# Editing a minibinder against a Streptomyces DUF4276 family protein

Target sequence, possibly one domain of the protein: MSPAPRRRRSVIVVAGESSNDREVLQHLIPALYPRCPKVVTINDKIKLAPALLQLSPRVETLRDSALRMAEGCNAELVGFVVHADLDEVSDQRYDQVRERITTQLRKTLPCHSALALSAVEMESWLMLFPDAFPKVRRGWTMRPEDRRKDFTKLANPKEHLQRHLGKPPYRESDSPKIMAAAVALGQISARPPGNNRSFRDFADQLAAWKKK

Starting binder, 93 residues: HLTDEEWDDYQDRIGEAHWRAGLSSPESLRRADELGALLNAIRNGRARPSELADFLRRNPDFNPLVPSILELLRAAGASQRDLDAIRAAVRSQ

Folding the sequences together gives this model.
């Protein structure tokens, strides 16, 4: 009797405009998703949050790039994650953009899909993990008053970290290191102690993949 | 003659005008998809600007988008005659 055919490897592909944000997600996704397949990135710099009239062709381009990446890895594409910044404080705009993009992803991708729509920027997600900051730079600490904030209401989280985190000032290139430190501390969960609905929405989308 | 990037940037300005006009219903979003497909067809020579004028007559709640649409068409090389026809369609409502 012949052995069963070997299953292809599985990959999750991550897209987003910024390499820093894609790298943050490469750390975050395995920490949220048990027994996570390999996570790889694609470099397409395609804007989805402002897209309305061109959303369908932009998502089709990302689908095709993700499939080419999976083929290059000799793997099945089992998940697709795309990051976008909301870039404004608005619950109504957040809901509209999230629904529009997630609907298009479901129509177009041949696999599970999730939208990492950071309200307002990825830096607001980093603020959920304040114990990670001193692990990256010894002079970094989150102010006690910042630990209680709803980070979706902070209009300029990147500038906030630059001004208040300590010396040397935060740079965008520090963001993957901060997420990696949060993972190493064992602090990643679907419901971290801080408050940001956009992070919880992303975690919930990944959790839904396991139900099918 | 616009590059794909320039075309996309103008399209995003139209989408922002749609957002600022408060047009957020699922039906309005479907009509925005139709507008996008029509603009792409016009770009590719598969539709005429008169079809856009007809679309705008059928969708008067899109009138706040008309300035941004005209910016795109002018940048893409539409004739003054075609631009005037679109402006006239909006006024006939």

The target site joins a loop carrying P50, L52, L53 and Q54 to helical stretches carrying R58, Q92, R93 and Q96. The binder meets it mainly with its first two helices. All structures and binding effects here come from computation, not experiment. Each mutant is compared with the parent, the best design so far.

## S24T

What does S24T do to binding strength? Predicted strength falls sharply. The binder's loop serine only grazes target Q92 and Q96, and the mutant has no reliable docked position. The contacts do not explain why one methyl group costs so much.

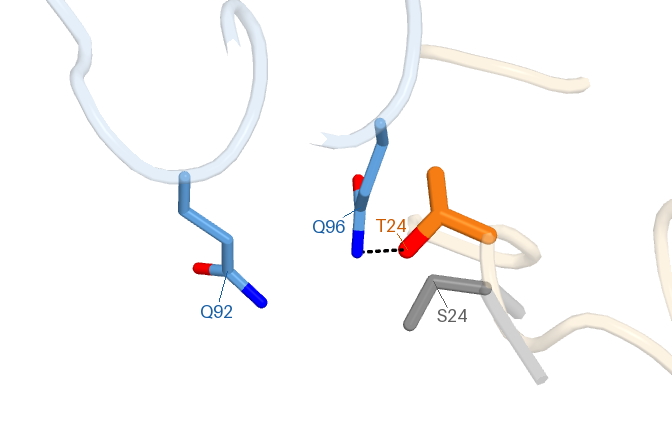
S24T near target Q92 and Q96, with the old side chain gray, the new one orange and target residues blue. Only one of the repeated predictions is pictured each time, with dashes for its possible hydrogen bonds; the discussion ignores those that don't recur across predictions.

## D8T

Does D8T help the binder stick? No, predicted binding is worse. In binder helix 1, D8 hydrogen-bonds to target Q54 and holds target R58 through packing, a backbone hydrogen bond and a salt bridge. Short, neutral threonine keeps only the Q54 bond. Losing R58 probably outweighs a new salt bridge between binder D33 and target R100.

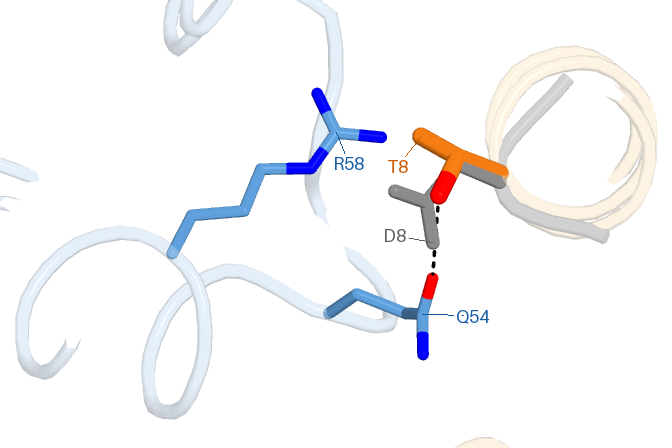
D8T with target Q54 and R58.

## W19V, L35I and G36L

How do W19V, L35I and G36L look for binding? Poor: modelled binding deteriorates. The binder shifts, and position 19 trades target Q92, R93 and Q96 for P50 and A51. In binder helix 2, position 35 loses target L53, while the new leucine at 36 rests on L53 and Q54. Removing the broad tryptophan ring may hurt, but no edit is isolated.

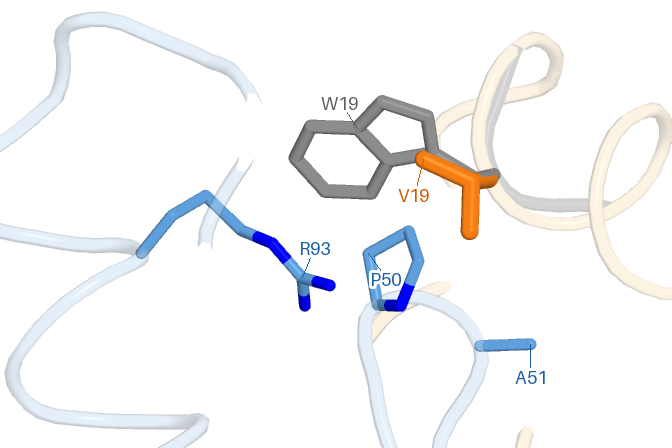
W19V with target P50, A51 and R93, the old binder overlaid on the new pose.

## I14V

Does the I14V mutant gain or lose affinity? It is predicted to lose affinity. Both side chains touch target L53 from helix 1, though valine is one carbon smaller. Binder E16 also comes close to target E88, so repulsion between the two acids may contribute.

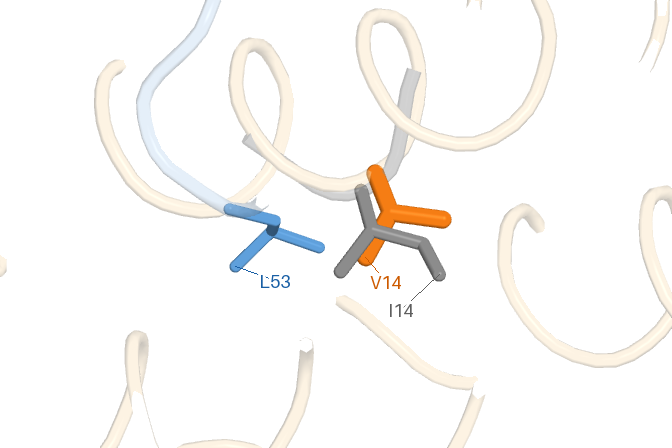
I14V with target L53.

## I14V, S24L and G36M

Would I14V, S24L and G36M make the complex more or less stable? Much less stable, by prediction. In the parent, binder I14 rests on target L53, while S24 and G36 only brush the target. The mutant has no dependable pose, so contacts cannot show whether the added bulk is responsible.

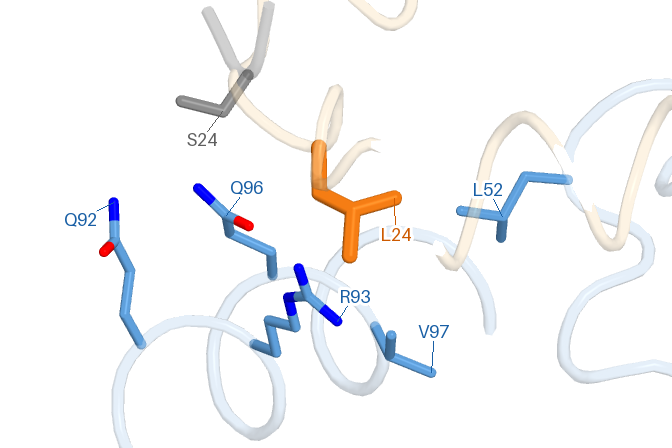
S24L with target L52, Q92, R93, Q96 and V97.

## D12E, E16P and S24H

How do D12E, E16P and S24H affect binding strength? Computed strength drops steeply, and no convincing docking emerges. In the parent, binder D12 touches target P50 and pairs with R58, while the other two positions make only glancing contact. Proline may disrupt helix 1, since it cannot donate a backbone hydrogen bond, but its effect is not separated from the others.

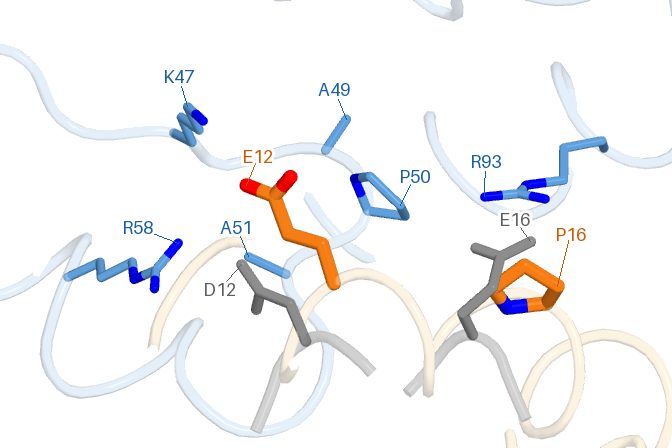
D12E and E16P with target K47, A49, P50, A51, R58 and R93.

## N40G

Does N40G make the binder hold on better? No, predicted binding worsens. N40, in binder helix 2, hydrogen-bonds to target Q54. Glycine has no side chain to replace that bond and may also loosen the helix.

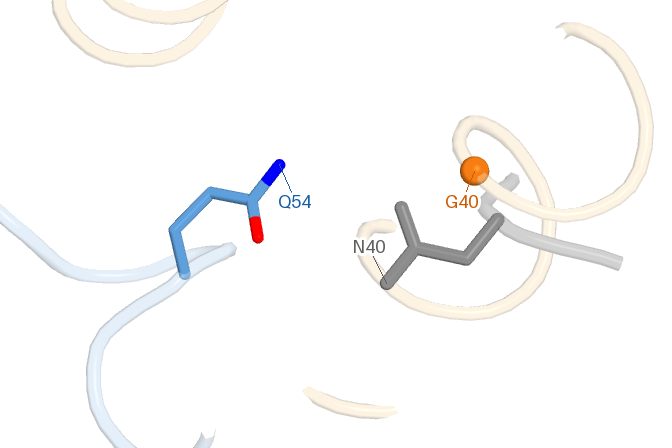
N40G with target Q54.

## Q11M

How does Q11M look for binding? Promising: predicted binding improves. Both residues lie against target L53 and Q54 from helix 1, but nonpolar methionine probably suits the leucine better than an amide does. Binder W19 also gains target L52, and binder D33 pairs with target R100. This mutant becomes the parent.

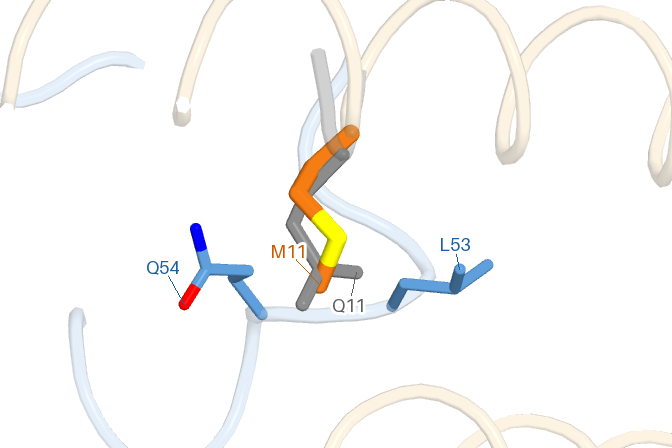
Q11M with target L53 and Q54.

## D33E

Does D33E gain or lose affinity? It gains predicted affinity and is carried forward. The longer helix 2 acid gives up the salt bridge to target R100 and only skims target L52 and L53. Binder W19 exchanges target L52 for Q92. These contacts offer no clear reason for the gain.

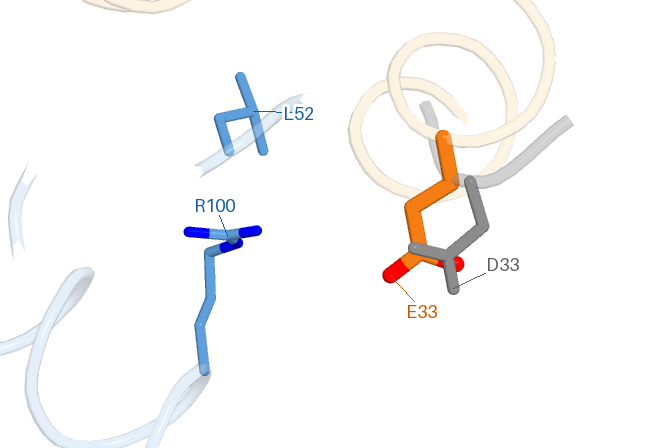
D33E with target L52 and R100.

## M11K

Would M11K leave the complex more or less stable? Far less stable, in the model. Lysine still lies against target L53 and Q54, but binder D8 stops packing against target R58. A positive charge probably suits this leucine surface poorly, especially with an arginine nearby.

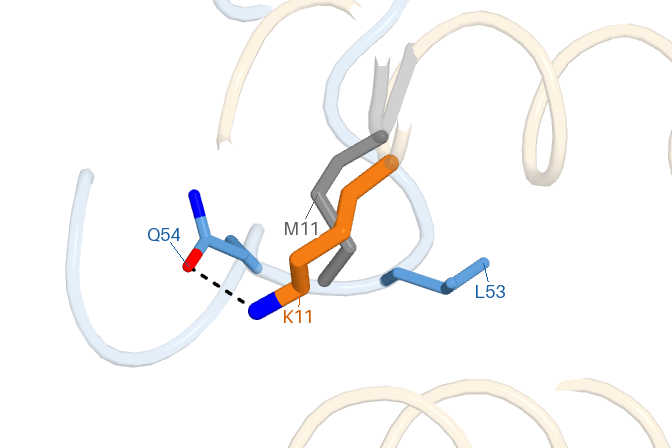
M11K with target L53 and Q54.

## S24T, L29F and A85E

What do S24T, L29F and A85E do to binding strength? Predicted strength increases, and all three enter the parent. Binder T24 now rests on target Q96 and forms a backbone hydrogen bond with it. In helix 2, binder L29 touches only target L52, whereas the larger F29 also reaches Q96 and R100. Binder E85 has no lasting target contact.

Binder W19 trades target Q92 for L52 and V97, and binder E33 pairs with target R100. No single edit can take the credit. S24T fares badly alone in the starting design, so its effect seems to depend on its surroundings.

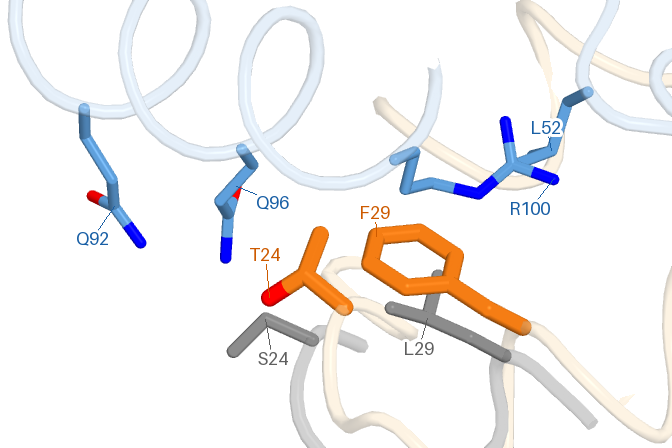
L29F and S24T with target L52, Q92, Q96 and R100.

## T24I

Does T24I make the binder stick better? No, predicted binding stays roughly level, and the parent stays. Isoleucine gives up the packing and hydrogen bond with target Q96 and leans on target Q92 instead, which may compensate.

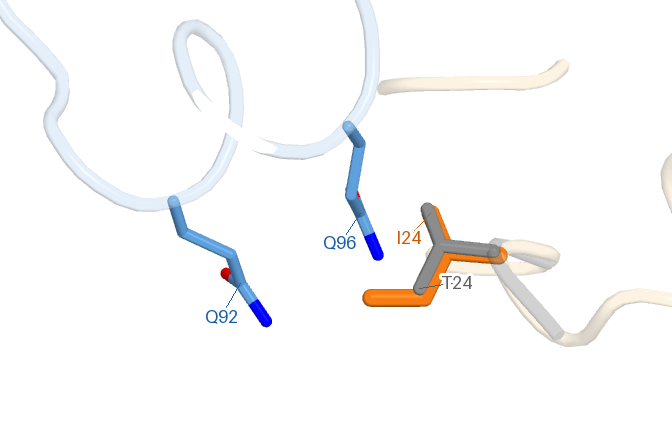
T24I with target Q92 and Q96.

## V66A, V90A and R91E

How do V66A, V90A and R91E look for binding? Unremarkable: modelled binding is about unchanged, and they are not kept. These positions, in binder helices 4 and 5, have no sustained target contact before or after, which probably explains the tolerance.

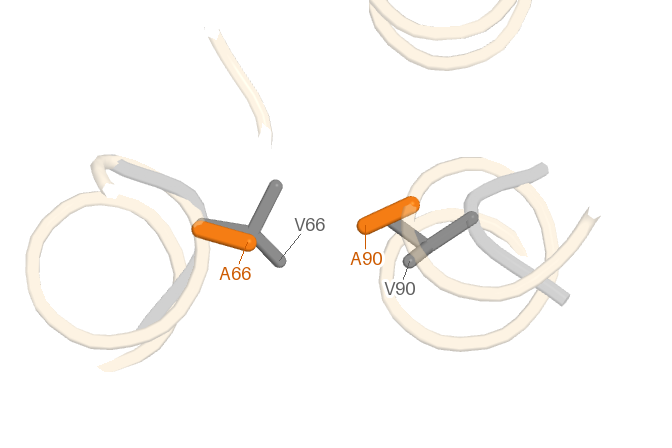
V66A and V90A, with no target residue close enough to draw.

## D12N, I14T and L39I

Does the mutant with D12N, I14T and L39I gain or lose affinity? It loses a great deal of predicted affinity. Binder position 12 keeps target P50, but its salt bridge to R58 becomes a hydrogen bond. Binder T14 brings a polar side chain against target L53, and position 39 loses its faint touch there. Binder T24 also loses its bond to target Q96, and binder A32 leaves target L52. The lost charge and added polarity are both plausible causes.

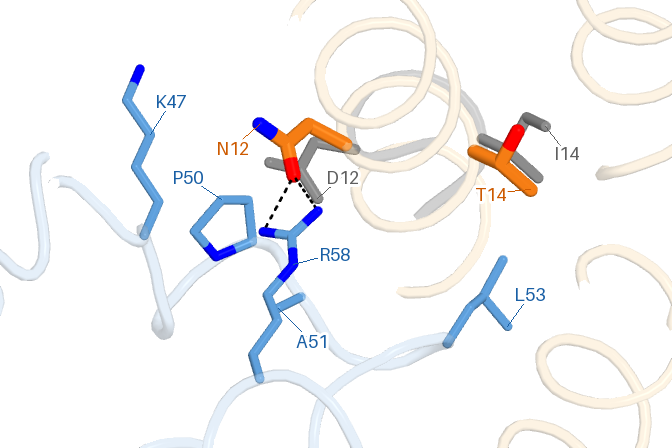
D12N and I14T with target K47, P50, A51, L53 and R58.

## I14V

Would I14V make the current parent's complex more or less stable? About equally stable, by prediction, so it is not adopted. Valine again keeps contact with target L53. Unlike the starting design, this parent tolerates it, perhaps because binder M11 now helps cover that leucine.

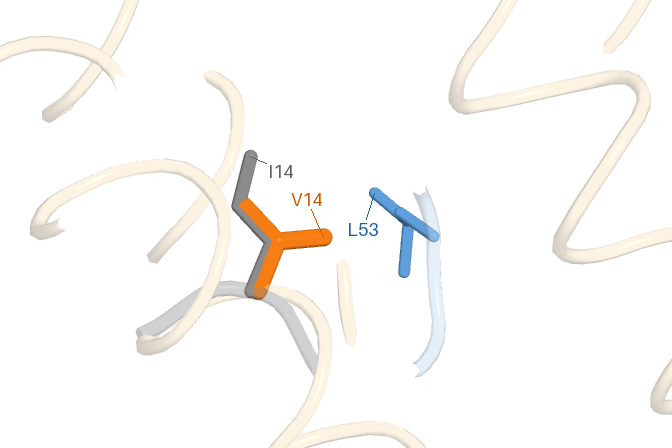
I14V with target L53.

## I14R

What is the impact of I14R on binding strength? Computed strength decreases sharply. Arginine still touches target L53, but its long, charged side chain probably fits that nonpolar patch badly. Binder W19 loses target L52. The mutant suffers even though binder W7 gains a hydrogen bond to target Q54 and binder E16 escapes target E88.

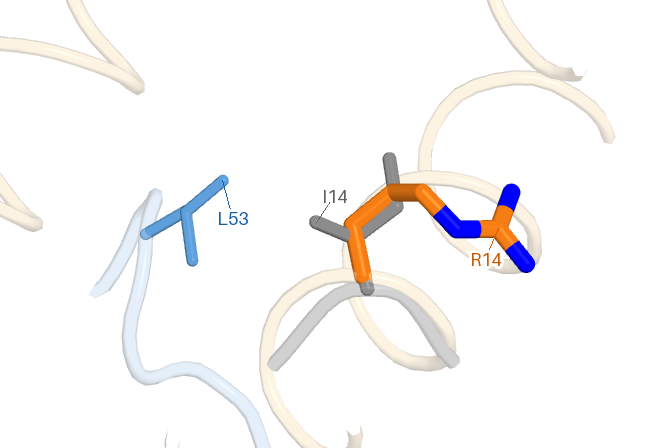
I14R with target L53.

## E51D

Does E51D tighten the binder's hold? No, predicted binding stays about where it is, and the edit is left out. This acid in binder helix 3 gets shorter but keeps its charge, and neither version steadily touches the target.

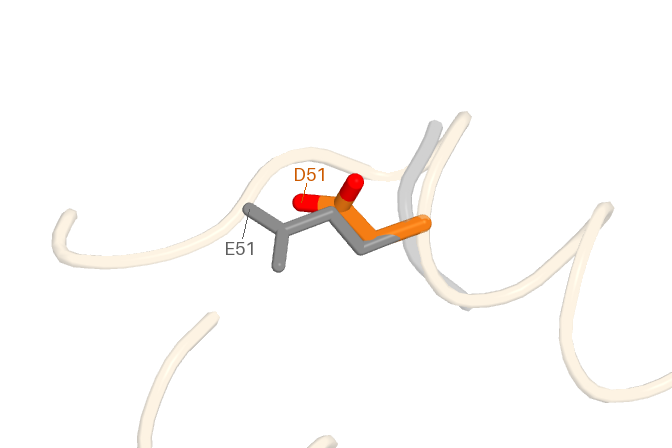
E51D, with no target residue near enough to draw.

## F29R

How does F29R look for binding? Neutral: predicted binding hardly changes, and the parent stands. Arginine keeps target L52 and Q96, perhaps through its hydrocarbon stem, but loses R100. Binder E33 also loses its R100 salt bridge, and binder W19 swaps target L52 and V97 for Q92. Neither the ring nor that bridge appears essential.

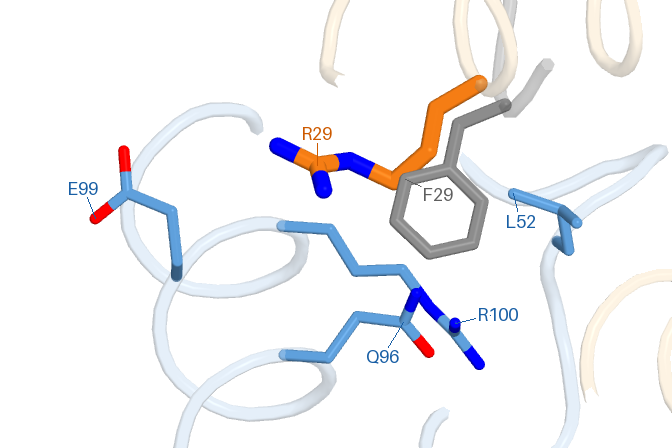
F29R with target L52, Q96, E99 and R100.

## The resulting design

The best design carries Q11M, S24T, L29F, D33E and A85E. It is predicted to bind far better than the starting binder, with a confidently modelled interface.

Final sequence: HLTDEEWDDYMDRIGEAHWRAGLTSPESFRRAEELGALLNAIRNGRARPSELADFLRRNPDFNPLVPSILELLRAAGASQRDLDEIRAAVRSQ

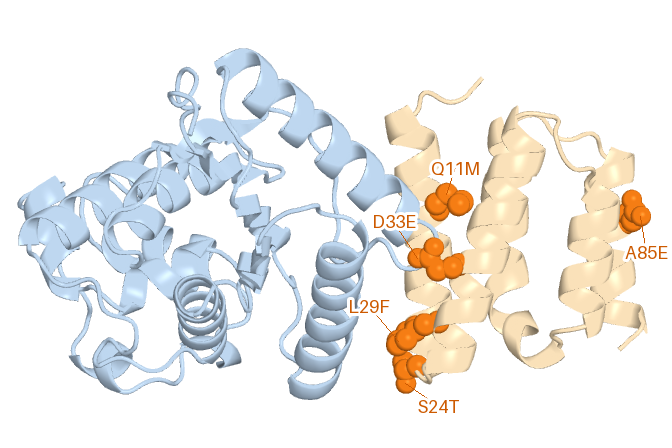
The whole final complex, with the target pale blue, the binder pale orange and side chains that differ from the start as orange spheres.

## What this target wants

The predictions favor nonpolar cover for target L53, supplied by binder M11, I14 and L35, while binder H18, W19, F29 and A32 surround target L52. They favor acids at binder 8 and 12 facing target R58, and a hydrogen-bonding side chain at binder 40 for target Q54. Binder W19 also reaches target R93, Q96 and V97, though its evidence, like that for D12 and L35, comes from combined edits.

Glutamate is favored over aspartate at binder 33. In the final background, binder 24 accepts threonine or isoleucine, 29 accepts phenylalanine or arginine, and 14 accepts valine.

The predictions argue against positive charge at binder 11 or 14, removing the acid at 8, and glycine at 40. Proline in helix 1 is suspect, and edits to positions 14 and 24 need judging afresh in each parent.